The target is a glycosyl hydrolase from the PVC group, possibly a single domain of it: MSFDVAAYIWPSYHYEPRTEHFWPEGDGEWYTVRRAKPRFAGHDMPRIPLLGEQDEANPAVMREHVELAMAHGVNVFIVDWYWYENAPCFERQLNEGLIPALAGTGCEFYLMWADKAIKSWERHEELFGTYYPQVSVGWDNTHRNPSAGVEQVVQNATPDAFEACLWRARRWLEARPQQRPLVTINSWNEWTEGSYLLPDMRWGYGYLQAVRNVFGK

The starting binder is a nanobody (VHH): QVQLVESGGGLVQAGGSLRLSCAASGSSFIVFSMGWYRQAPGKQRELVAVIDMFGRTTYADSVEGRSTISSDNAKNTVYLQLSSLKPEDTAVYYCNAIVLIPGIRFRVEDYWGQGTQVTVSS

Folding the sequences together gives this model.
């Protein structure tokens, strides 16, 4: 059985003039990531990307990401992209980075309108059918909620736990051969929620290796 | 399928100018960017200039200041104006396009023209 493995990709890890008032240091949401501090004993903060705080509007960076994704079995990106007043918003990652990086690779993408999040997943279901497994890497709300403590963090978010969830999703699909063989992953690069496949200093390539172990060719 | 047709090459004297054209044709595609690359005998292909659908341009250092890339988006056509030509500009010039193939999921493809010879004589 051949699987499609689609990862959500968030458009905020580059300089964007429209968001400078949120992220003033010229590299977008990396501003928030590097300012994270531990809120309790053993809290793994800040999350440190192994490959650095890469500029995702740079096509060479995104080519490395596409190659890394494809090497580990991720073959689709789900791009969270806003359309407002006949123009894209948060467009630079997609237009300057990802589209040039995808050319000729066989990796595909689709757009998700995020101006109304509820509408986004309803349209997502239309595009992919009535049901498909979604697997999350982790979740950490402390970047967005200053009162958040240990109760706002998934404590067992490890590559081994993630791999077990991926195997459960795969077995669910194998039992239902009439369904599209699709898994979605939240996410490629959502560092501010602790939900990323990209390598970090704690686990190295552990999350990507988990995808490769389950869905790799 | 998308096809690229180049024109405007030929023999030009050093110090002269030329204008290359490239038109993309086919069905069910959106041109994301178009540009020009060149390859001299025994050398690797190198970028000359690219323009994207938003009008943003990139030029190689070797032609900056003496080249202009422009587009006619209604015709899916790109133009390269080169001036102050030098013998080292002698090469086969290739048109390249990055296109989006629409559908439920977008495919991104690149296409190449057959090339047009430019020869600069002293």
């Amino acid at each position: 059985m051949s699987f499609d493995v689609a990862a959500y990709i968030w458009p905020s890890y580059h300089y964007e003039p429209r968001t400078e008032h949120f992220w003033p240091e010229g590299d977008g949401e990396w501003y928030t990531v590097r300012r994270a501090k531990p809120r309790f004993a053993g809290h793994d903060m800040p999350r440190i990307p192994l490959l650095g705080e890469q500029d995702e509007a740079n096509p060479a960076v995104m080519r490395e990401h596409v190659e890394l994704a494809m090497a580990h079995g991720v073959n689709v990106f789900i791009v969270d992209w806003y359309w407002y007043e006949n123009a894209p918003c948060f467009e630079r990652q997609l237009n300057e980075g990802l589209i040039p990086a995808l050319a000729g690779t066989g990796c595909e993408f689709y757009l998700m309108w995020a101006d109304k999040a509820i509408k986004s997943w309803e349209r997502h279901e239309e595009l992919f059918g009535t049901y498909y497994p979604q697997v999350s890497v982790g979740w950490d709300n402390t970047h967005r909620n200053p009162s958040a403590g240990v109760e706002q963090v998934v404590q067992n978010a490890t590559p081994d736990a993630f791999e077990a969830c991926l195997w459960r999703a795969r077995r669910w699909l194998e039992a239902r051969p009439q369904q599209r063989p699709l898994v979605t992953i939240n996410s490629w690069n959502e560092w501010t929620e602790g939900s990323y496949l990209l390598p970090d200093m704690r686990w190295g390539y552990g999350y990507l290796q988990a995808v490769r172990n389950v869905f790799g060719k | 399928q998308v096809q690229l047709v180049e024109s405007g090459g030929g023999l030009v004297q050093a110090g002269g100018s030329l204008r290359l054209s490239c038109a993309a044709s086919g069905s069910s595609f959106i041109v994301f960017s178009m540009g020009w690359y060149r390859q001299a005998p025994g050398k690797q292909r190198e970028l000359v200039a690219v323009i994207d659908m938003f009008g943003r341009t990139t030029y190689a250092d070797s032609v900056e200041g003496r080249s202009t890339i422009s587009s006619d988006n209604a015709k899916n056509t790109v133009y390269l104006q080169l001036s102050s030509l030098k013998p080292e500009d002698t090469a086969v010039y290739y048109c390249n396009a990055i296109v989006l193939i629409p559908g439920i999921r977008f495919r991104v493809e690149d296409y190449w023209g057959q090339g047009t010879q430019v020869t600069v004589s002293s």

Numbering is sequential along each chain, with no antibody scheme. On the target, the site joins a helical patch around Asn95, Ile99 and Pro100 to a strand carrying Glu108, Phe109 and Tyr110. The nanobody's CDR1 and CDR2 meet the helix, while CDR3 reaches both helix and strand. Every structure and binding outcome here is a prediction, with no measured affinity behind it.

What does p.Phe32His do in CDR1? It gives a better predicted binder. Phe32 packs against the target's Asn95, Ile99 and Pro100. Histidine keeps a flat ring against the latter two and hydrogen-bonds to the Asn95 backbone, which probably suits this partly polar spot. The design becomes the running best.

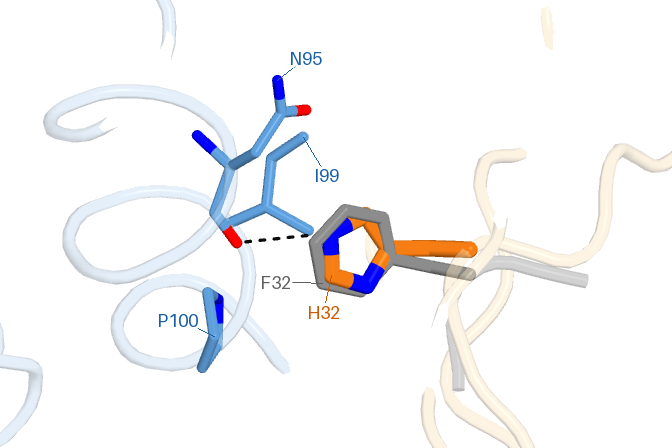
The p.Phe32His replacement beside target Asn95, Ile99 and Pro100, with the old side chain gray, the new one orange and target residues blue, as in all close-ups. Dashes in these pictures mark polar contacts in a single prediction; the text follows the consensus of the predictions, so the two can differ.

How does p.His32Leu/p.Phe54Arg fare? This is a far poorer predicted binder, with no reliable docking position. Leucine cannot make histidine's hydrogen bond, and arginine puts a charge where CDR2's Phe54 rested on target Asn95. Either could be responsible.

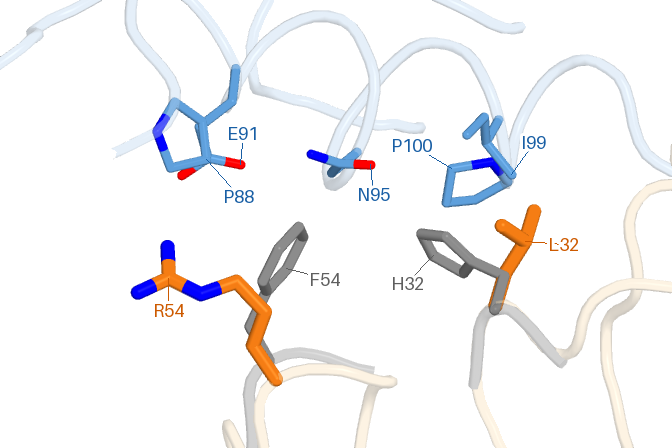
The p.His32Leu/p.Phe54Arg design laid onto the earlier pose, near target Glu91, Asn95, Ile99 and Pro100.

What about p.Phe106Ile in CDR3? Predicted binding is essentially unchanged. Both residues pack against target Phe109 and form a backbone-to-backbone hydrogen bond with it, so the aromatic ring seems dispensable. The running best keeps Phe106.

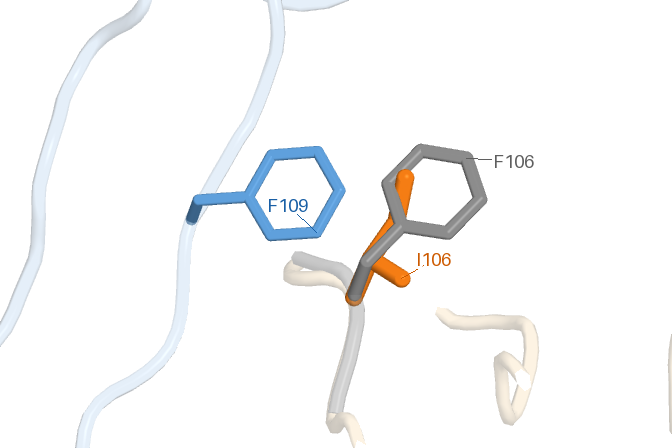
The p.Phe106Ile replacement beside target Phe109.

Where does p.His32Thr lead? To a much poorer predicted binder, whose placement is uncertain. Threonine is polar but short, and may be unable to reach the target's Asn95 backbone while covering Ile99 and Pro100.

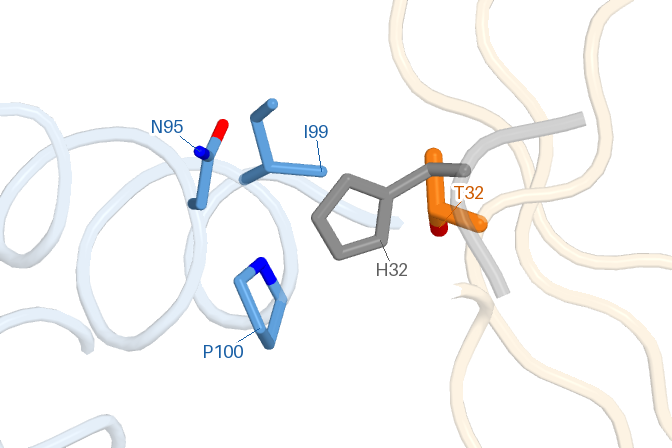
The p.His32Thr replacement with target Asn95, Ile99 and Pro100.

What happens with p.Ile104Phe/p.Arg105Asn? The pair makes a better predicted binder. Ile104 only grazes the target's Phe109 and Tyr110, whereas the larger phenylalanine lies against Arg180 and Leu182. Asn105 gives up arginine's salt bridges to target Asp4 and Glu108, but hydrogen-bonds to Glu108 and packs against it and Val76. The gain cannot be assigned to either replacement, and both enter the running best.

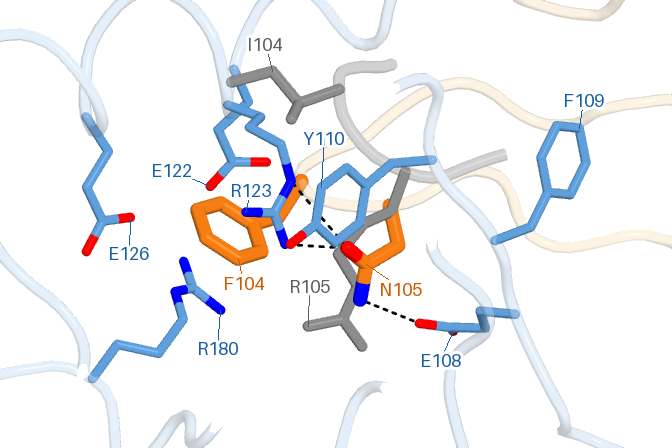
The p.Ile104Phe/p.Arg105Asn pair near target Glu108, Phe109, Tyr110 and Arg180.

What does p.Phe106Ile do in this background? The result is a better predicted binder. Isoleucine preserves both interactions with target Phe109 and now also touches Trp121. Elsewhere, binder Asn105 gains a hydrogen bond to Asp4, while His32 trades its bond to the Asn95 backbone for packing on that residue. The altered neighbours may let the branched side chain settle differently, so a neutral replacement can be worth revisiting. Ile106 is carried forward.

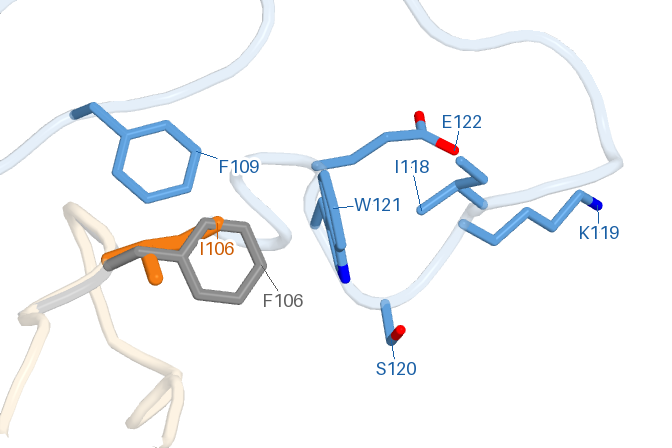
The p.Phe106Ile replacement near target Phe109, Ser120 and Trp121.

How does p.Phe104Asp compare? It is a poorer predicted binder. An acid might seem a natural partner for target Arg180, but aspartate loses the packing on Arg180 and Leu182 and merely brushes Tyr110. This surface appears to favor a broad nonpolar side chain. Binder Phe54 also loses contact with target Trp83.

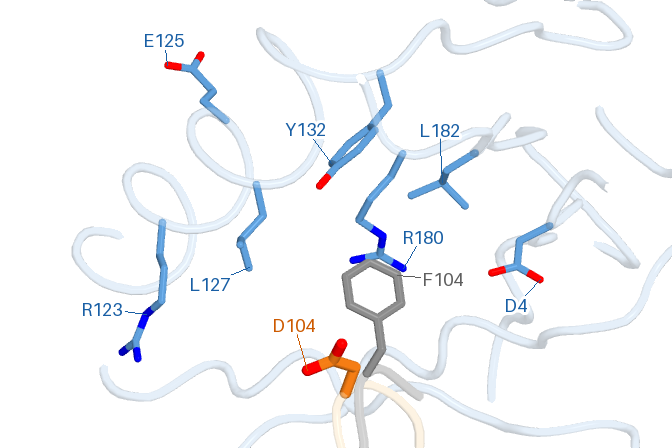
The p.Phe104Asp replacement near target Asp4, Arg180 and Leu182.

What comes of p.Glu109Leu, further along CDR3? A poorer predicted binder. The binder's Glu109 hardly meets target Ala103 and Gly104, and leucine only skims Gly104, so it finds little to bury. Farther away, Phe54 moves from target Trp83 to Asn95 and Arg56 gains a salt bridge to Glu96. The local contacts do not explain the decline.

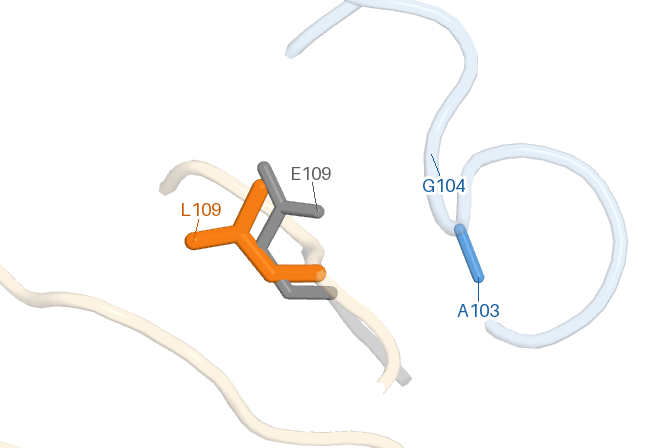
The p.Glu109Leu replacement beside target Ala103 and Gly104.

And p.Ile30Gly/p.Ile106Met? Together they yield a poorer predicted binder. Glycine removes the CDR1 side chain that rested on target Ser120. Methionine maintains the interactions with Phe109 but misses Trp121. Both replacements shed packing, so either may contribute.

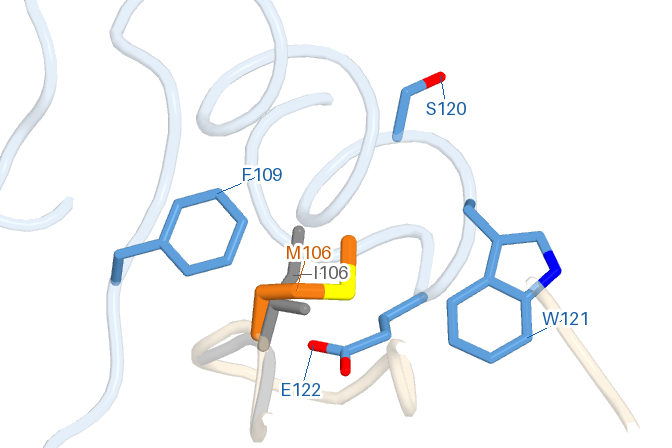
The p.Ile106Met replacement near target Phe109, Ser120 and Trp121.

What is the effect of p.Leu100Ile? The design is a poorer predicted binder. In CDR3, Leu100 nestles against the target's Ile99, Phe109 and Trp121, while isoleucine makes only glancing contact with Ile99. The two are isomers, but isoleucine branches closer to the backbone, which likely fits this hydrophobic cluster less well. Binder Phe104 also slips off Leu182.

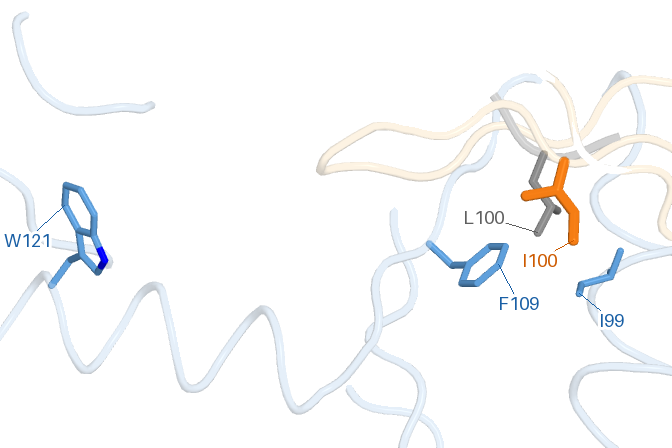
The p.Leu100Ile replacement with target Ile99, Phe109 and Trp121.

How does p.Ile98Val/p.Phe104Tyr turn out? It too is a poorer predicted binder. The shorter Val98 loses isoleucine's contact with target Pro100 and scarcely reaches Ile99. Tyr104 stays on Arg180 but leaves Leu182, perhaps because of its added hydroxyl. The two effects cannot be separated.

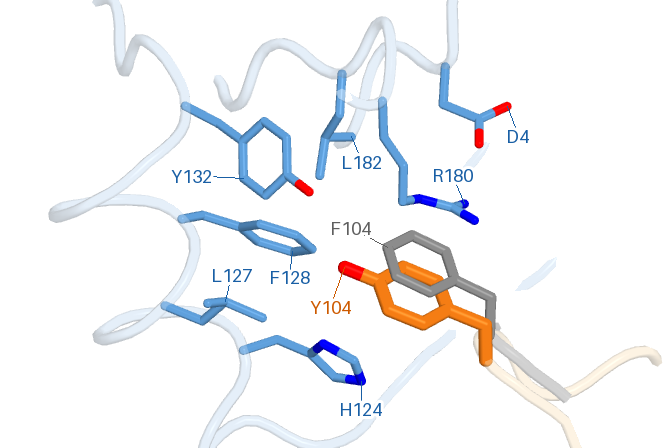
The p.Phe104Tyr replacement near target Tyr132, Arg180 and Leu182.

What does p.Phe104Leu/p.Glu109Tyr bring? A far poorer predicted binder. Leu104 keeps contact with target Arg180 but exchanges Leu182 for Leu127, and Tyr109 remains on the fringe of Ala103 and Gly104. The binder's Phe54 also leaves Trp83. These modest shifts do not readily account for so large a drop.

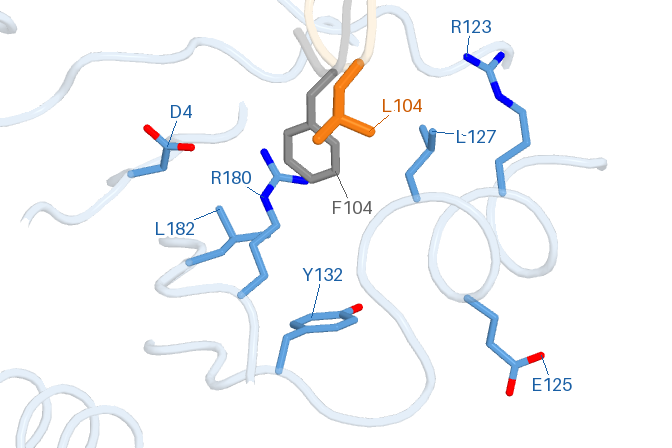
The p.Phe104Leu replacement near target Leu127, Arg180 and Leu182.

What follows from p.Val108Trp? The nanobody becomes a much poorer predicted binder and has no dependable pose. Val108 sits among the target's Ile99, Leu102, Ala103 and Phe109, with its backbone hydrogen-bonded to that of Gly104. Tryptophan is probably too bulky for that niche.

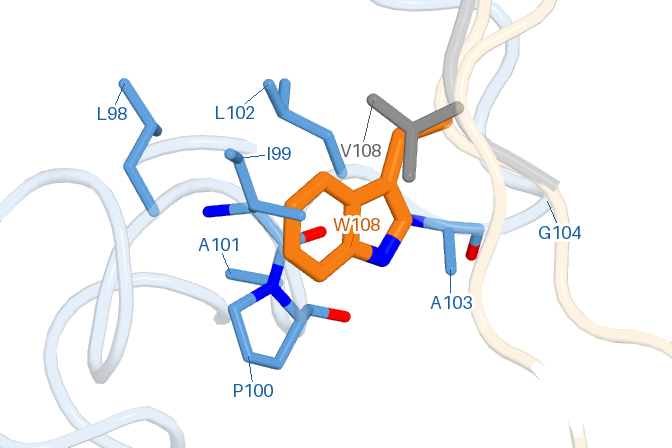
The p.Val108Trp design laid onto the earlier pose, near target Ile99, Leu102, Ala103 and Gly104.

How about p.Phe104Tyr/p.Ile106Arg? This pair makes a far poorer predicted binder, which cannot be placed with confidence. Arginine brings a charge to where Ile106 met target Phe109 and Trp121. The earlier Tyr104 design still docked, casting suspicion on Arg106, though it is not tested alone.

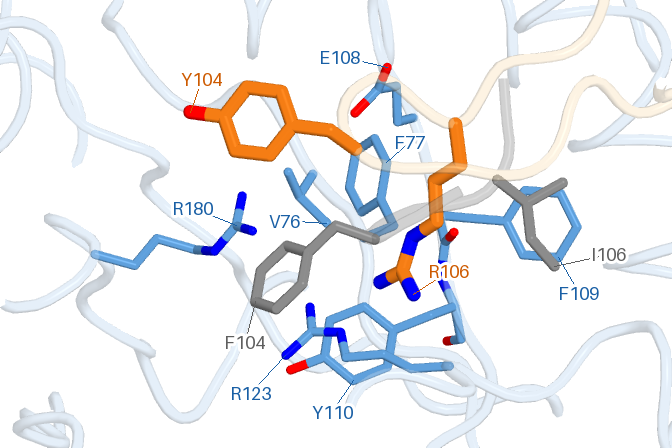
The p.Phe104Tyr/p.Ile106Arg design laid onto the earlier pose, near target Glu108, Phe109 and Arg180.

What results from p.Ile98Leu/p.Val108Arg? A much poorer predicted binder, again without a credible pose. Leucine reshapes the side chain that met target Pro100, and arginine puts a long, charged group in valine's nonpolar niche. Crowding at 108 would fit the tryptophan result, but Leu98 may share the blame.

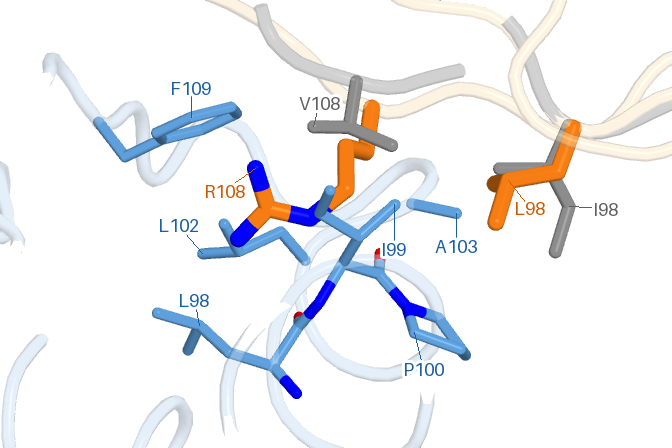
The p.Ile98Leu/p.Val108Arg design laid onto the earlier pose, near target Ile99, Pro100, Leu102 and Phe109.

The best design overall carries p.Phe32His/p.Ile104Phe/p.Arg105Asn/p.Phe106Ile. It is a far better predicted binder than the start, with a moderately confident modelled interface: QVQLVESGGGLVQAGGSLRLSCAASGSSFIVHSMGWYRQAPGKQRELVAVIDMFGRTTYADSVEGRSTISSDNAKNTVYLQLSSLKPEDTAVYYCNAIVLIPGFNIRVEDYWGQGTQVTVSS

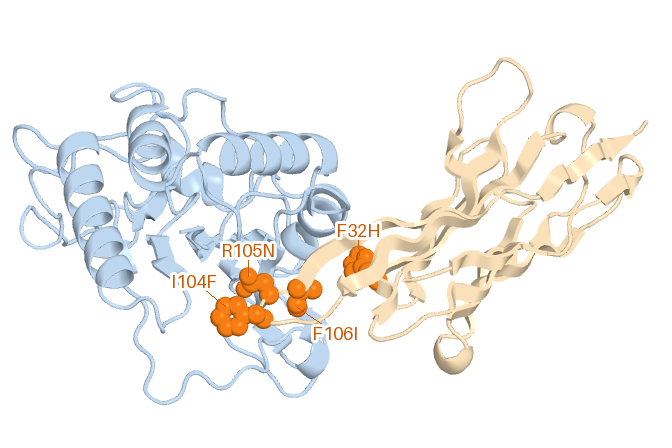
The final complex, with the target pale blue, the binder pale orange and side chains that differ from the start as orange spheres.

For this target, the predictions favor a closely fitted hydrophobic CDR3. The binder's Leu100 and Ile106 meet target Phe109 and Trp121, compact Val108 fills the niche by Ile99 and Leu102, and Phe104 spans Arg180 and Leu182. Backbone hydrogen bonds from binder positions 106 and 108 hold the loop against target Phe109 and Gly104.

Around that core, the predictions favor a polar ring at binder position 32, where histidine bonds to target Asn95. Asn105 serves as a partner for Asp4 and Glu108, though its own contribution is not isolated. They argue against bulk at 108, early branching at 100, an acid at 104, threonine at 32 and leucine at 109. Less certainly, they also discourage arginine at 54, 106 or 108 and trimming the isoleucines at 30 and 98.